User: How does a small protein grip a site where greasy aromatic side chains lie among charged and polar ones? The target is an HTH marR-type domain-containing protein from Pseudomonadota, and the binder is an 84-residue minibinder.

Target: MKPAPAELAADTWRLMFDFFISSNPQRSESLTRRGLTPNDSRILNSLDTAGRPIGELARQFNSDPSNTTWVVDRLEQAGYVERRPSPTDRRVKLVALTPLGLETQTALLTEFRVPPPSLAALSSAELETLHRLFLKLSPPTTDR

Starting binder: SLSDEERKKLIDGLKEIAKKAFDGNLSNEEAAKEVEELLKNYDLSEEIKKYVIEAFIAFYVTFDYEEMKIMLDMLGDNLKYKMQ

Structure prediction before any mutation:
């Protein structure tokens, strides 16, 4: 006996939620291999080699301003970031990626984009169908 | 299985651990240990305990604290169906 359409939709939504959860271990492993916490990753991913004022970082990640300083210290000790005086105001410290920091940021982004193995296990036809369905679920593009 | 009150208490406990994790910059391993210790207070199968830990870490890796609280509420709703 088939469930009612509304019940099937709700069950499908729960399966999508579970799919998201089950896809995480690869991303978690990427952090663990590098001794990084999720907060480390968030701050590292917000930086570039030109640098950002440390006060700007603290405001962006505003759960606790002292935590931002602590995470920057960790990343600096690990060699991922460095502090520099701002060229326009020497009292302002910029936090910038080192070459190792940039390499690490790039690796994390690449690894986070790898599709979970469950998608790779689908046949071509199954994956095409799933892709079409998710396009249908997306907000409509401008019609012509 | 858990009552509605026990599920809400569990989710509130998970939110407290989430705040600790964000404020204390916990590793995934440290956060998982906190969740594991909390789960000992509840009559849950090993399968459900593993699911809750995996969900917590997925949210911690992915979301900021305010978003994570929303995801934890959604987890609570879904646990009802997982335990059937």
């Amino acid at each position: 006996m088939k469930p009612a359409p509304a019940e099937l939709a709700a069950d499908t939504w729960r399966l999508m939620f579970d799919f998201f959860i089950s896809s995480n271990p690869q991303r978690s492993e990427s952090l663990t291999r590098r001794g990084l916490t999720p907060n480390d990753s968030r701050i590292l991913n917000s930086l570039d080699t030109a640098g950002r004022p440390i006060g700007e970082l603290a405001r962006q990640f505003n759960s606790d301003p002292s935590n931002t300083t602590w995470v920057v210290d960790r990343l600096e000790q690990a060699g991922y970031v460095e502090r520099r005086p701002s060229p326009t105001d020497r009292r302002v410290k910029l936090v910038a990626l080192t070459p190792l920091g940039l390499e690490t940021q790039t690796a994390l982004l690449t690894e986070f984009r790898v599709p979970p193995p469950s998608l790779a296990a689908l046949s071509s036809a199954e994956l095409e169908t799933l892709h079409r369905l998710f396009l249908k679920l997306s907000p409509p593009t401008t019609d012509r | 299985s858990l009552s509605d009150e026990e599920r809400k208490k569990l989710i509130d406990g998970l939110k407290e651990i989430a705040k600790k994790a964000f404020d204390g910059n916990l590793s995934n391993e440290e956060a998982a240990k906190e969740v594991e210790e909390l789960l000992k207070n509840y009559d849950l199968s090993e399968e459900i305990k593993k699911y809750v830990i995996e969900a917590f870490i997925a949210f911690y890796v992915t979301f900021d604290y305010e978003e994570m609280k929303i995801m934890l509420d959604m987890l609570g709703d879904n646990l009802k169906y997982k335990m059937q």

Advisor: It has to cover nonpolar surface while giving any buried polar groups a partner. The structures here are computed, and every effect on binding is a model's judgment of the interface, with nothing measured. Each trial is compared with the parent, the best design so far.

User: What does N25Y+L75A do?

Advisor: Predicted binding is much weaker. The binder's loop residue Asn25 hydrogen-bonds to target Thr37, Asn39 and Asp40. Tyrosine gives up that network, bonding to target Ser63 and lying against Trp70 and Val71. In helix 4, Ala75 still touches target Phe17, but with a smaller side chain. Either loss could matter.

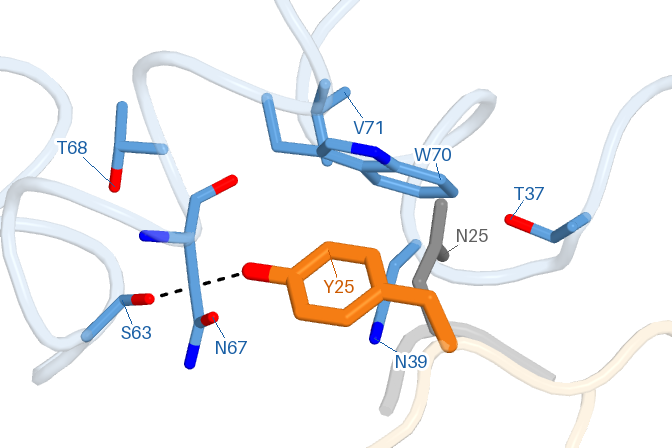
N25Y near target Thr37, Asn39, Ser63 and Trp70, with the old side chain gray, the new one orange and target residues blue. Each close-up shows one of several predicted models, with close polar atoms joined by dashes; the discussion ignores those that don't recur across predictions.

User: And F22M+Y51D?

Advisor: The design is predicted to bind worse. In helix 1, Met22 keeps the backbone bond to target Asn39 but loses the ring's contact with Arg42. In helix 3, Tyr51 bonds to target Asp18 and covers Ile21; aspartate does neither and may repel Asp18. Binder Lys82 also loses its salt bridge to that residue.

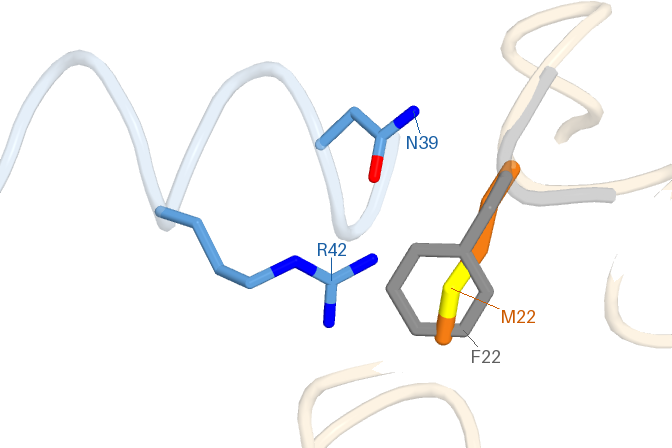
F22M beside target Asn39 and Arg42.

User: What about D64R+N78Q?

Advisor: Predicted affinity is higher, and this becomes the parent. The binder's loop residue Asp64 has no steady contact, whereas arginine reaches the backbone of target Gln60 and lies against Phe61. In helix 4, Gln78 keeps asparagine's packing on target Arg14 and Phe17, adding hydrogen bonds to Asp18 and the Arg14 backbone. Longer reach plausibly helps at either position.

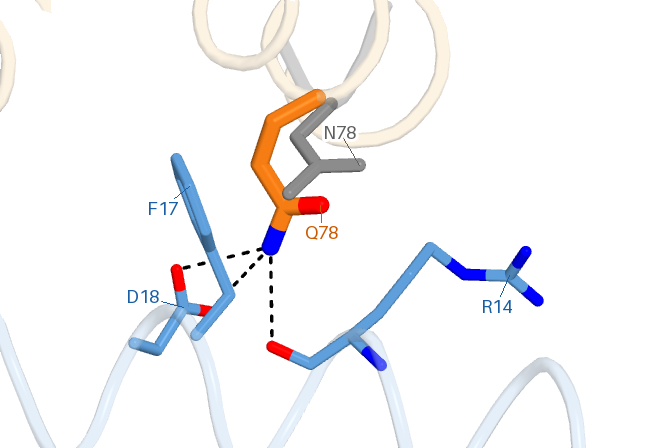
N78Q with target Arg14, Phe17 and Asp18.

User: How does Y51N+V61E fare?

Advisor: It is much less likely to bind, by the model. Asn51 loses the tyrosine's hold on target Asp18 and Ile21. Further along helix 3, Glu61 gains hydrogen bonds to target Ser28, but brings a charge against Leu31, where valine offers a nonpolar surface.

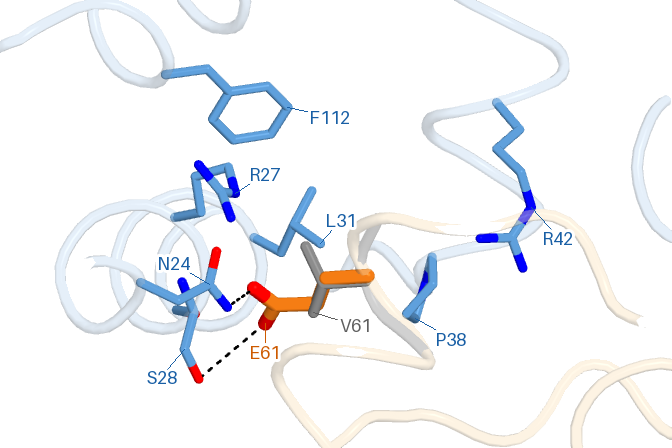
V61E among target Ser28, Leu31 and their neighbours.

User: What happens with D23E+S27T?

Advisor: The modelled interaction gets stronger, so both mutations carry forward. In helix 1, Asp23 only grazes target Asn67, while Glu23 rests on Pro65 and forms a backbone-to-backbone hydrogen bond with it. Binder Phe22 now meets target Asp64 and Pro65 too. Loop position 27 just brushes target Thr37 either way, so a closer fit of helix 1 seems the likelier cause.

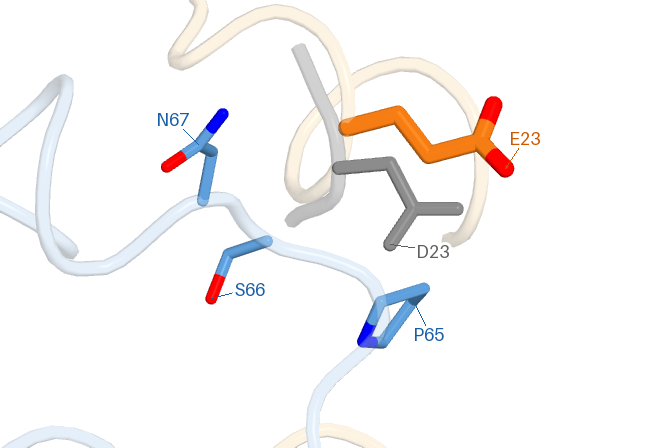
D23E beside target Pro65, Ser66 and Asn67.

User: And T62F+Q78N?

Advisor: Predicted binding is about the same, and the parent stays. In helix 3, Phe62 extends threonine's contact with target Phe20 to Asn24 and Arg27, while Asn78 gives up the bonds to target Arg14 and Asp18. A gain may offset a loss, or neither may matter much.

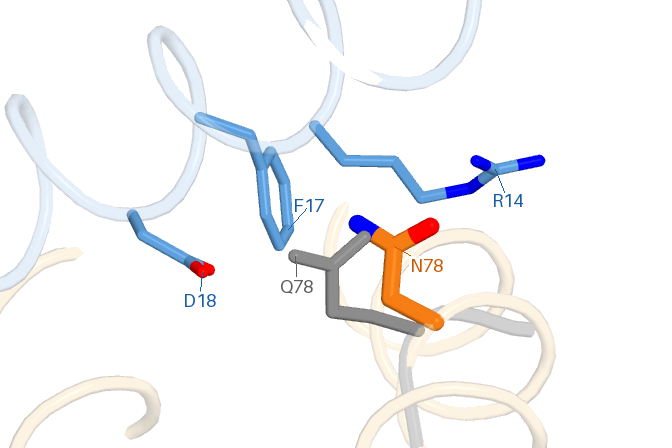
Q78N with target Arg14, Phe17 and Asp18.

User: What does Y51L+R64S do?

Advisor: Predicted affinity is far lower. Leu51 cannot hydrogen-bond to target Asp18 and hardly reaches Ile21. In this parent, Arg64 bonds to target Gln60 and Ser63, covers Phe61 and forms a salt bridge with the target's Asp64. Serine, short and uncharged, keeps only a glancing touch on that aspartate.

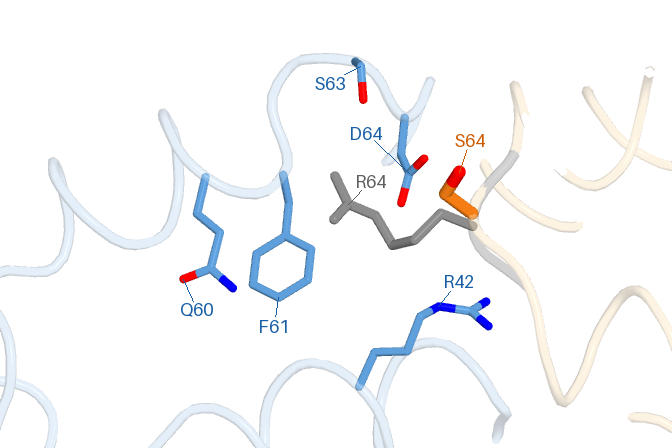
R64S near target Gln60, Phe61, Ser63 and Asp64.

User: How about A58Q+V61T?

Advisor: The modelled interaction is essentially unchanged, so neither is kept. In helix 3, Gln58 trades alanine's contact with target Asn24 for packing on Phe20 and Ile21, plus a bond to the Phe20 backbone. Thr61, shaped much like valine, shifts from target Ser28 and Leu31 to Arg27.

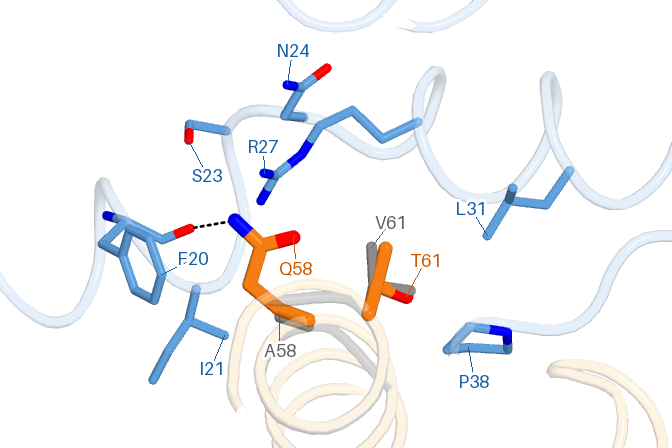
V61T and A58Q with target Phe20, Ile21, Asn24, Arg27 and Leu31.

User: And N28V+T62A?

Advisor: This is predicted to bind better and becomes the parent. In helix 2, Val28 drops asparagine's hydrogen bond to target Ser28 and packs against Ser28 and Pro38, whose ring suits a nonpolar neighbour. Ala62 still meets target Phe20. Binder Ala58 gains target Ile21, and Val61 leaves Ser28 for Asn24 and Phe112, suggesting that helix 3 settles more snugly. The credit cannot be divided.

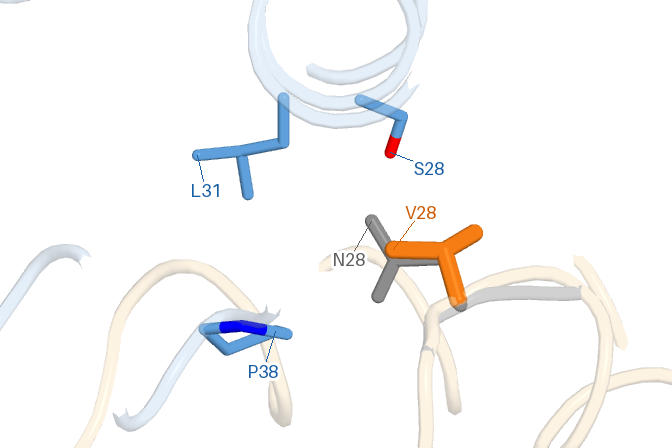
N28V beside target Ser28, Leu31 and Pro38.

User: What comes of A21F+Y51R?

Advisor: The modelled interaction gets much weaker. Position 21, in helix 1, only skims target Asn39 before and after. Arg51 makes a salt bridge with target Asp18 but abandons Ile21, so charge pairing seems a poor substitute for the ring. Binder Glu23 and Asn25 also lose their bonds to target Pro65 and Asn39, respectively, which could reflect the bulk of Phe21.

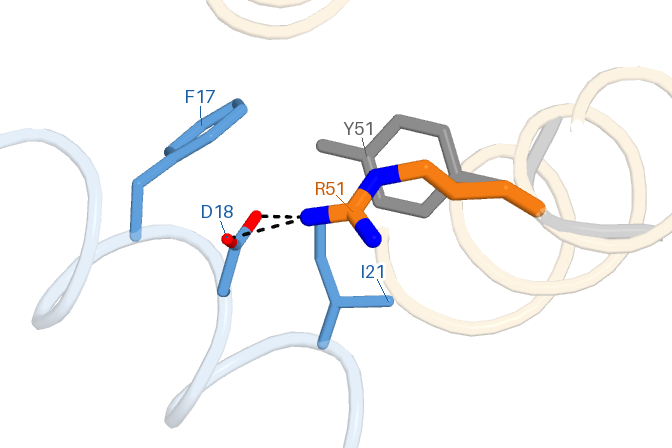
Y51R with target Phe17, Asp18 and Ile21.

User: What about K19R+E23R?

Advisor: Predicted affinity holds about level, and the parent stands. Both helix 1 positions still touch target Pro65, and Arg23 keeps the backbone bond to it. Since that bond survives a charge reversal, the charge at 23 probably matters little.

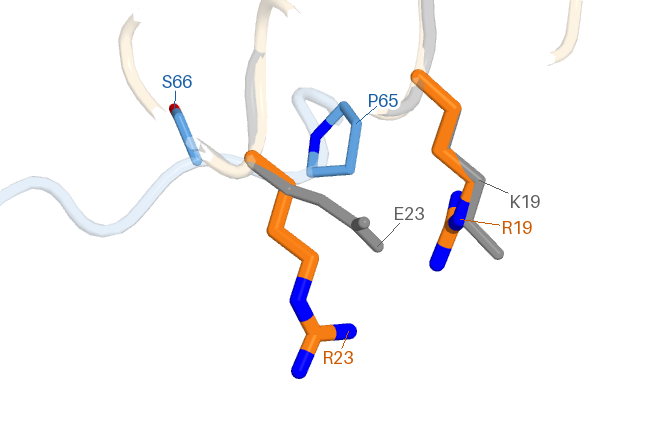
E23R and K19R beside target Pro65 and Ser66.

User: And N25A+R64H?

Advisor: The design is less likely to bind, by the model. Ala25 touches target Asn39 but has no amide to sustain the hydrogen-bond network. His64 still meets target Phe61 and hydrogen-bonds to Asp64, yet loses the salt bridge and the bonds to Gln60 and Ser63. Both mutations thin out polar contacts.

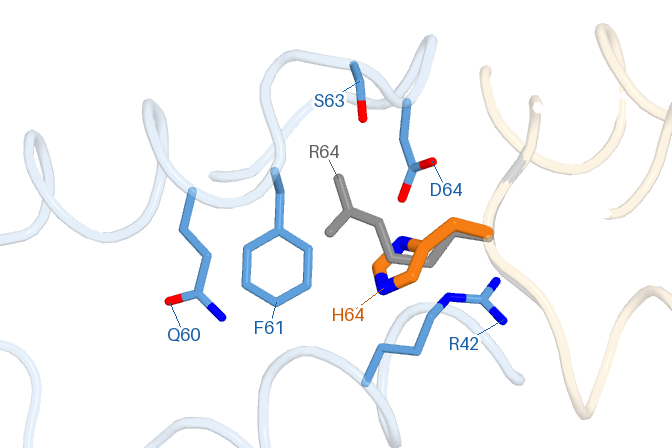
R64H with target Gln60, Phe61, Ser63 and Asp64.

User: How does F59M+R64K fare?

Advisor: Predicted binding is weaker. In helix 3, Phe59 spans target Phe17, Phe20 and Ile21, while methionine reaches only Phe17. Lys64 preserves the positive charge but holds only the backbone of target Gln60. Arginine's broad, flat tip may be what lets it engage several neighbours at once.

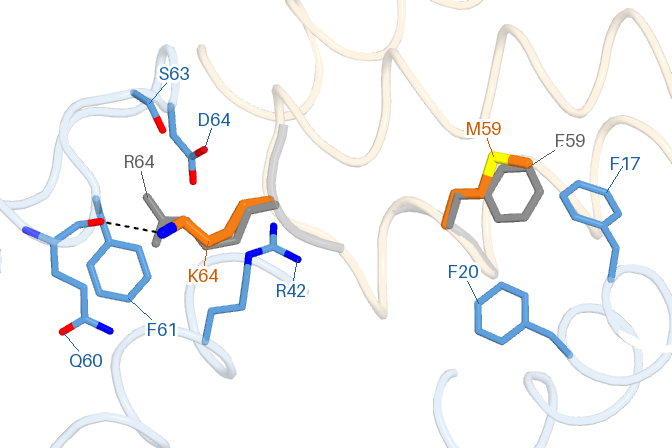
R64K and F59M with target Phe17, Phe20, Gln60, Phe61 and Asp64.

User: What does L26Y+V28L do?

Advisor: It is predicted to bind about as well, and is not adopted. Loop position 26 stays on the fringe of target Thr37 and Pro38. Leu28 covers target Ser28 and Pro38 as valine does, though binder Glu29 loses Thr32. A somewhat larger nonpolar group seems to fit at 28.

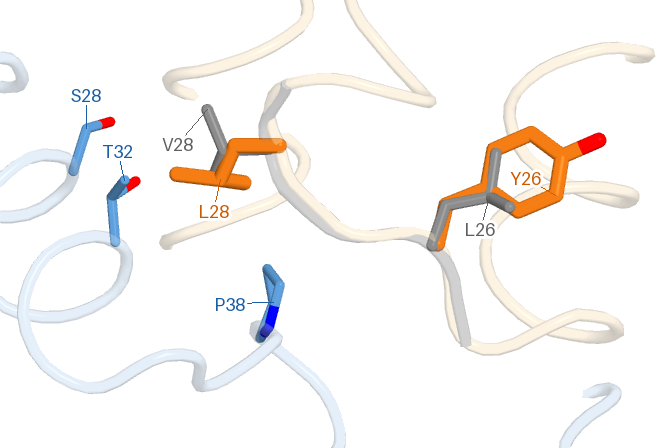
V28L and L26Y near target Ser28, Thr32 and Pro38.

User: And F22W+Y51E?

Advisor: The design is predicted to bind far worse. Trp22 keeps target Asn39 and Arg42 but loses Asp64 and Pro65. Glu51 finds no lasting contact and puts an acid where the tyrosine meets target Asp18. Binder Asn25 also loses its bond to target Asn39.

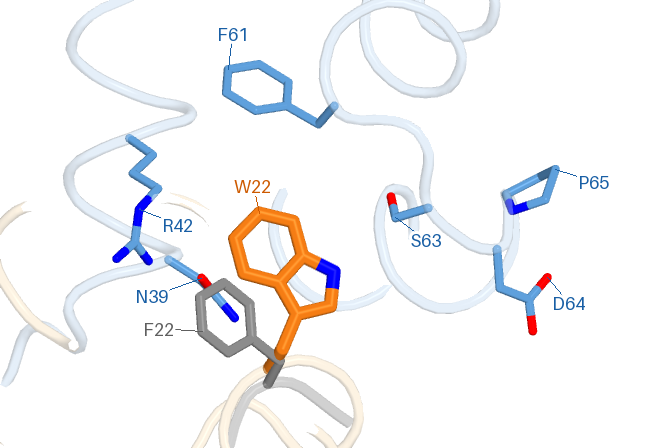
F22W among target Asn39, Arg42, Asp64 and Pro65.

User: What happens with E23N+L75R?

Advisor: It is far less likely to bind, by the model, which cannot place the binder with confidence. In the parent, Glu23 meets target Pro65 and Leu75 rests on Phe17. A charged arginine might disrupt that nonpolar patch, but there are no reliable new contacts to confirm it.

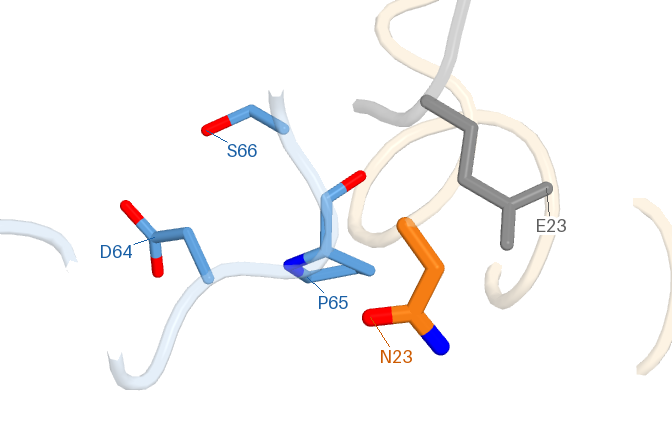
E23N laid onto the parent's pose, beside target Asp64, Pro65 and Ser66.

User: How about F22Q+V61W?

Advisor: Predicted affinity is much lower. Gln22 keeps its backbone bond to target Asn39 but loses the ring's packing on Arg42, Asp64 and Pro65. Trp61 retains target Leu31 and Phe112 while trading Asn24 for Arg27. Binder Glu23, Ala58 and Arg64 lose contacts too, so the missing ring or the added bulk may shift the fit.

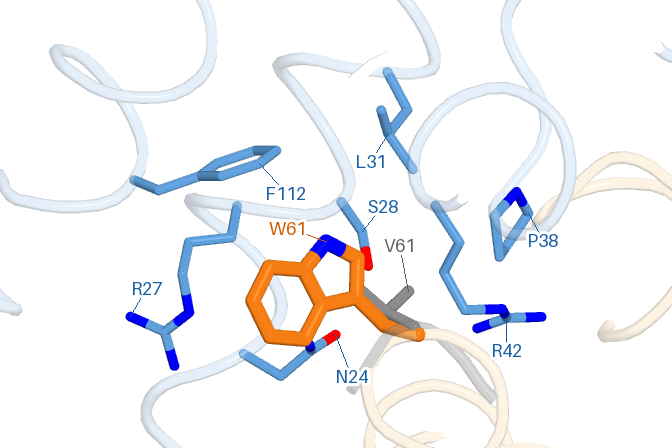
V61W among target Asn24, Arg27, Leu31 and Phe112.

User: And E54A+V61R?

Advisor: The modelled interaction gets weaker. Position 54, in helix 3, scarcely touches target Ile21 either way, which points toward position 61. Arg61 keeps target Leu31 and bonds to the Arg27 backbone, but loses Asn24, Phe112 and the backbone bond to Arg42. A long, charged side chain seems ill suited to this partly nonpolar pocket.

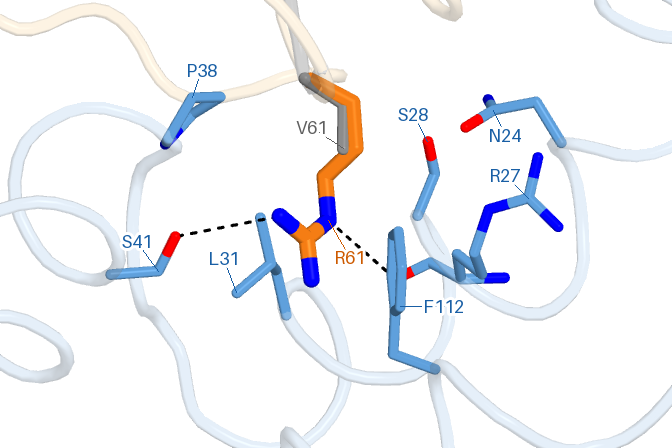
V61R with target Asn24, Arg27, Leu31 and Phe112.

User: What does E23I+V28Q do?

Advisor: It is predicted to bind worse. Ile23 keeps glutamate's contacts with target Pro65, and Gln28 adds hydrogen bonds to target Ser28 and Thr32. However, binder Ala58 loses target Ile21 and Val61 loses Asn24. Both contacts appear in trial 9, so a polar residue at 28 may undo that fit.

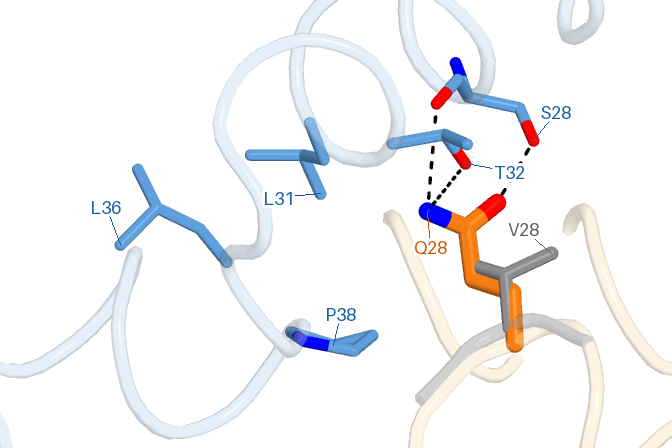
V28Q beside target Ser28, Thr32 and Pro38.

User: Which design is best overall?

Advisor: The parent from trial 9, carrying D23E+S27T+N28V+T62A+D64R+N78Q. Its predicted binding is far stronger than the starting design's, and its interface is modelled with confidence.

Final binder: SLSDEERKKLIDGLKEIAKKAFEGNLTVEEAAKEVEELLKNYDLSEEIKKYVIEAFIAFYVAFRYEEMKIMLDMLGDQLKYKMQ

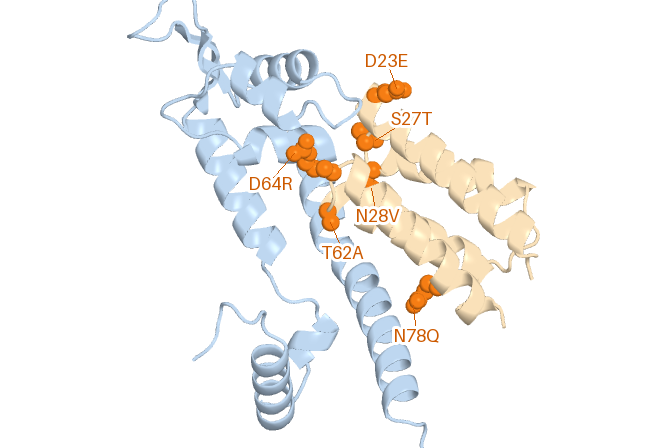
The final complex, with the target pale blue, the binder pale orange and side chains that differ from the start as orange spheres.

User: So what does this target want from a binder?

Advisor: Mutations come in pairs, so preferences at single positions are inferences. The predictions favor nonpolar cover for target Phe17, Phe20 and Ile21, supplied by binder Phe59 and Leu75 with their neighbours. They favor Tyr51, whose ring covers target Ile21 while its hydroxyl reaches Asp18; every pair replacing it is predicted to bind worse.

Elsewhere, they favor binder Phe22 against target Arg42 and Pro65, the small amide of Asn25 among target Thr37, Asn39 and Asp40, and Arg64 along the target's Gln60 to Asp64 stretch. Binder position 28 suits valine or leucine beside target Pro38, and 61 suits a compact, uncharged residue. Binder Gln78 adds hydrogen bonds but may be dispensable, and position 23 accepts either charge.

The predictions argue against charge or great bulk at binder position 61, shrinking or charging Leu75, and giving up close packing for extra hydrogen bonds.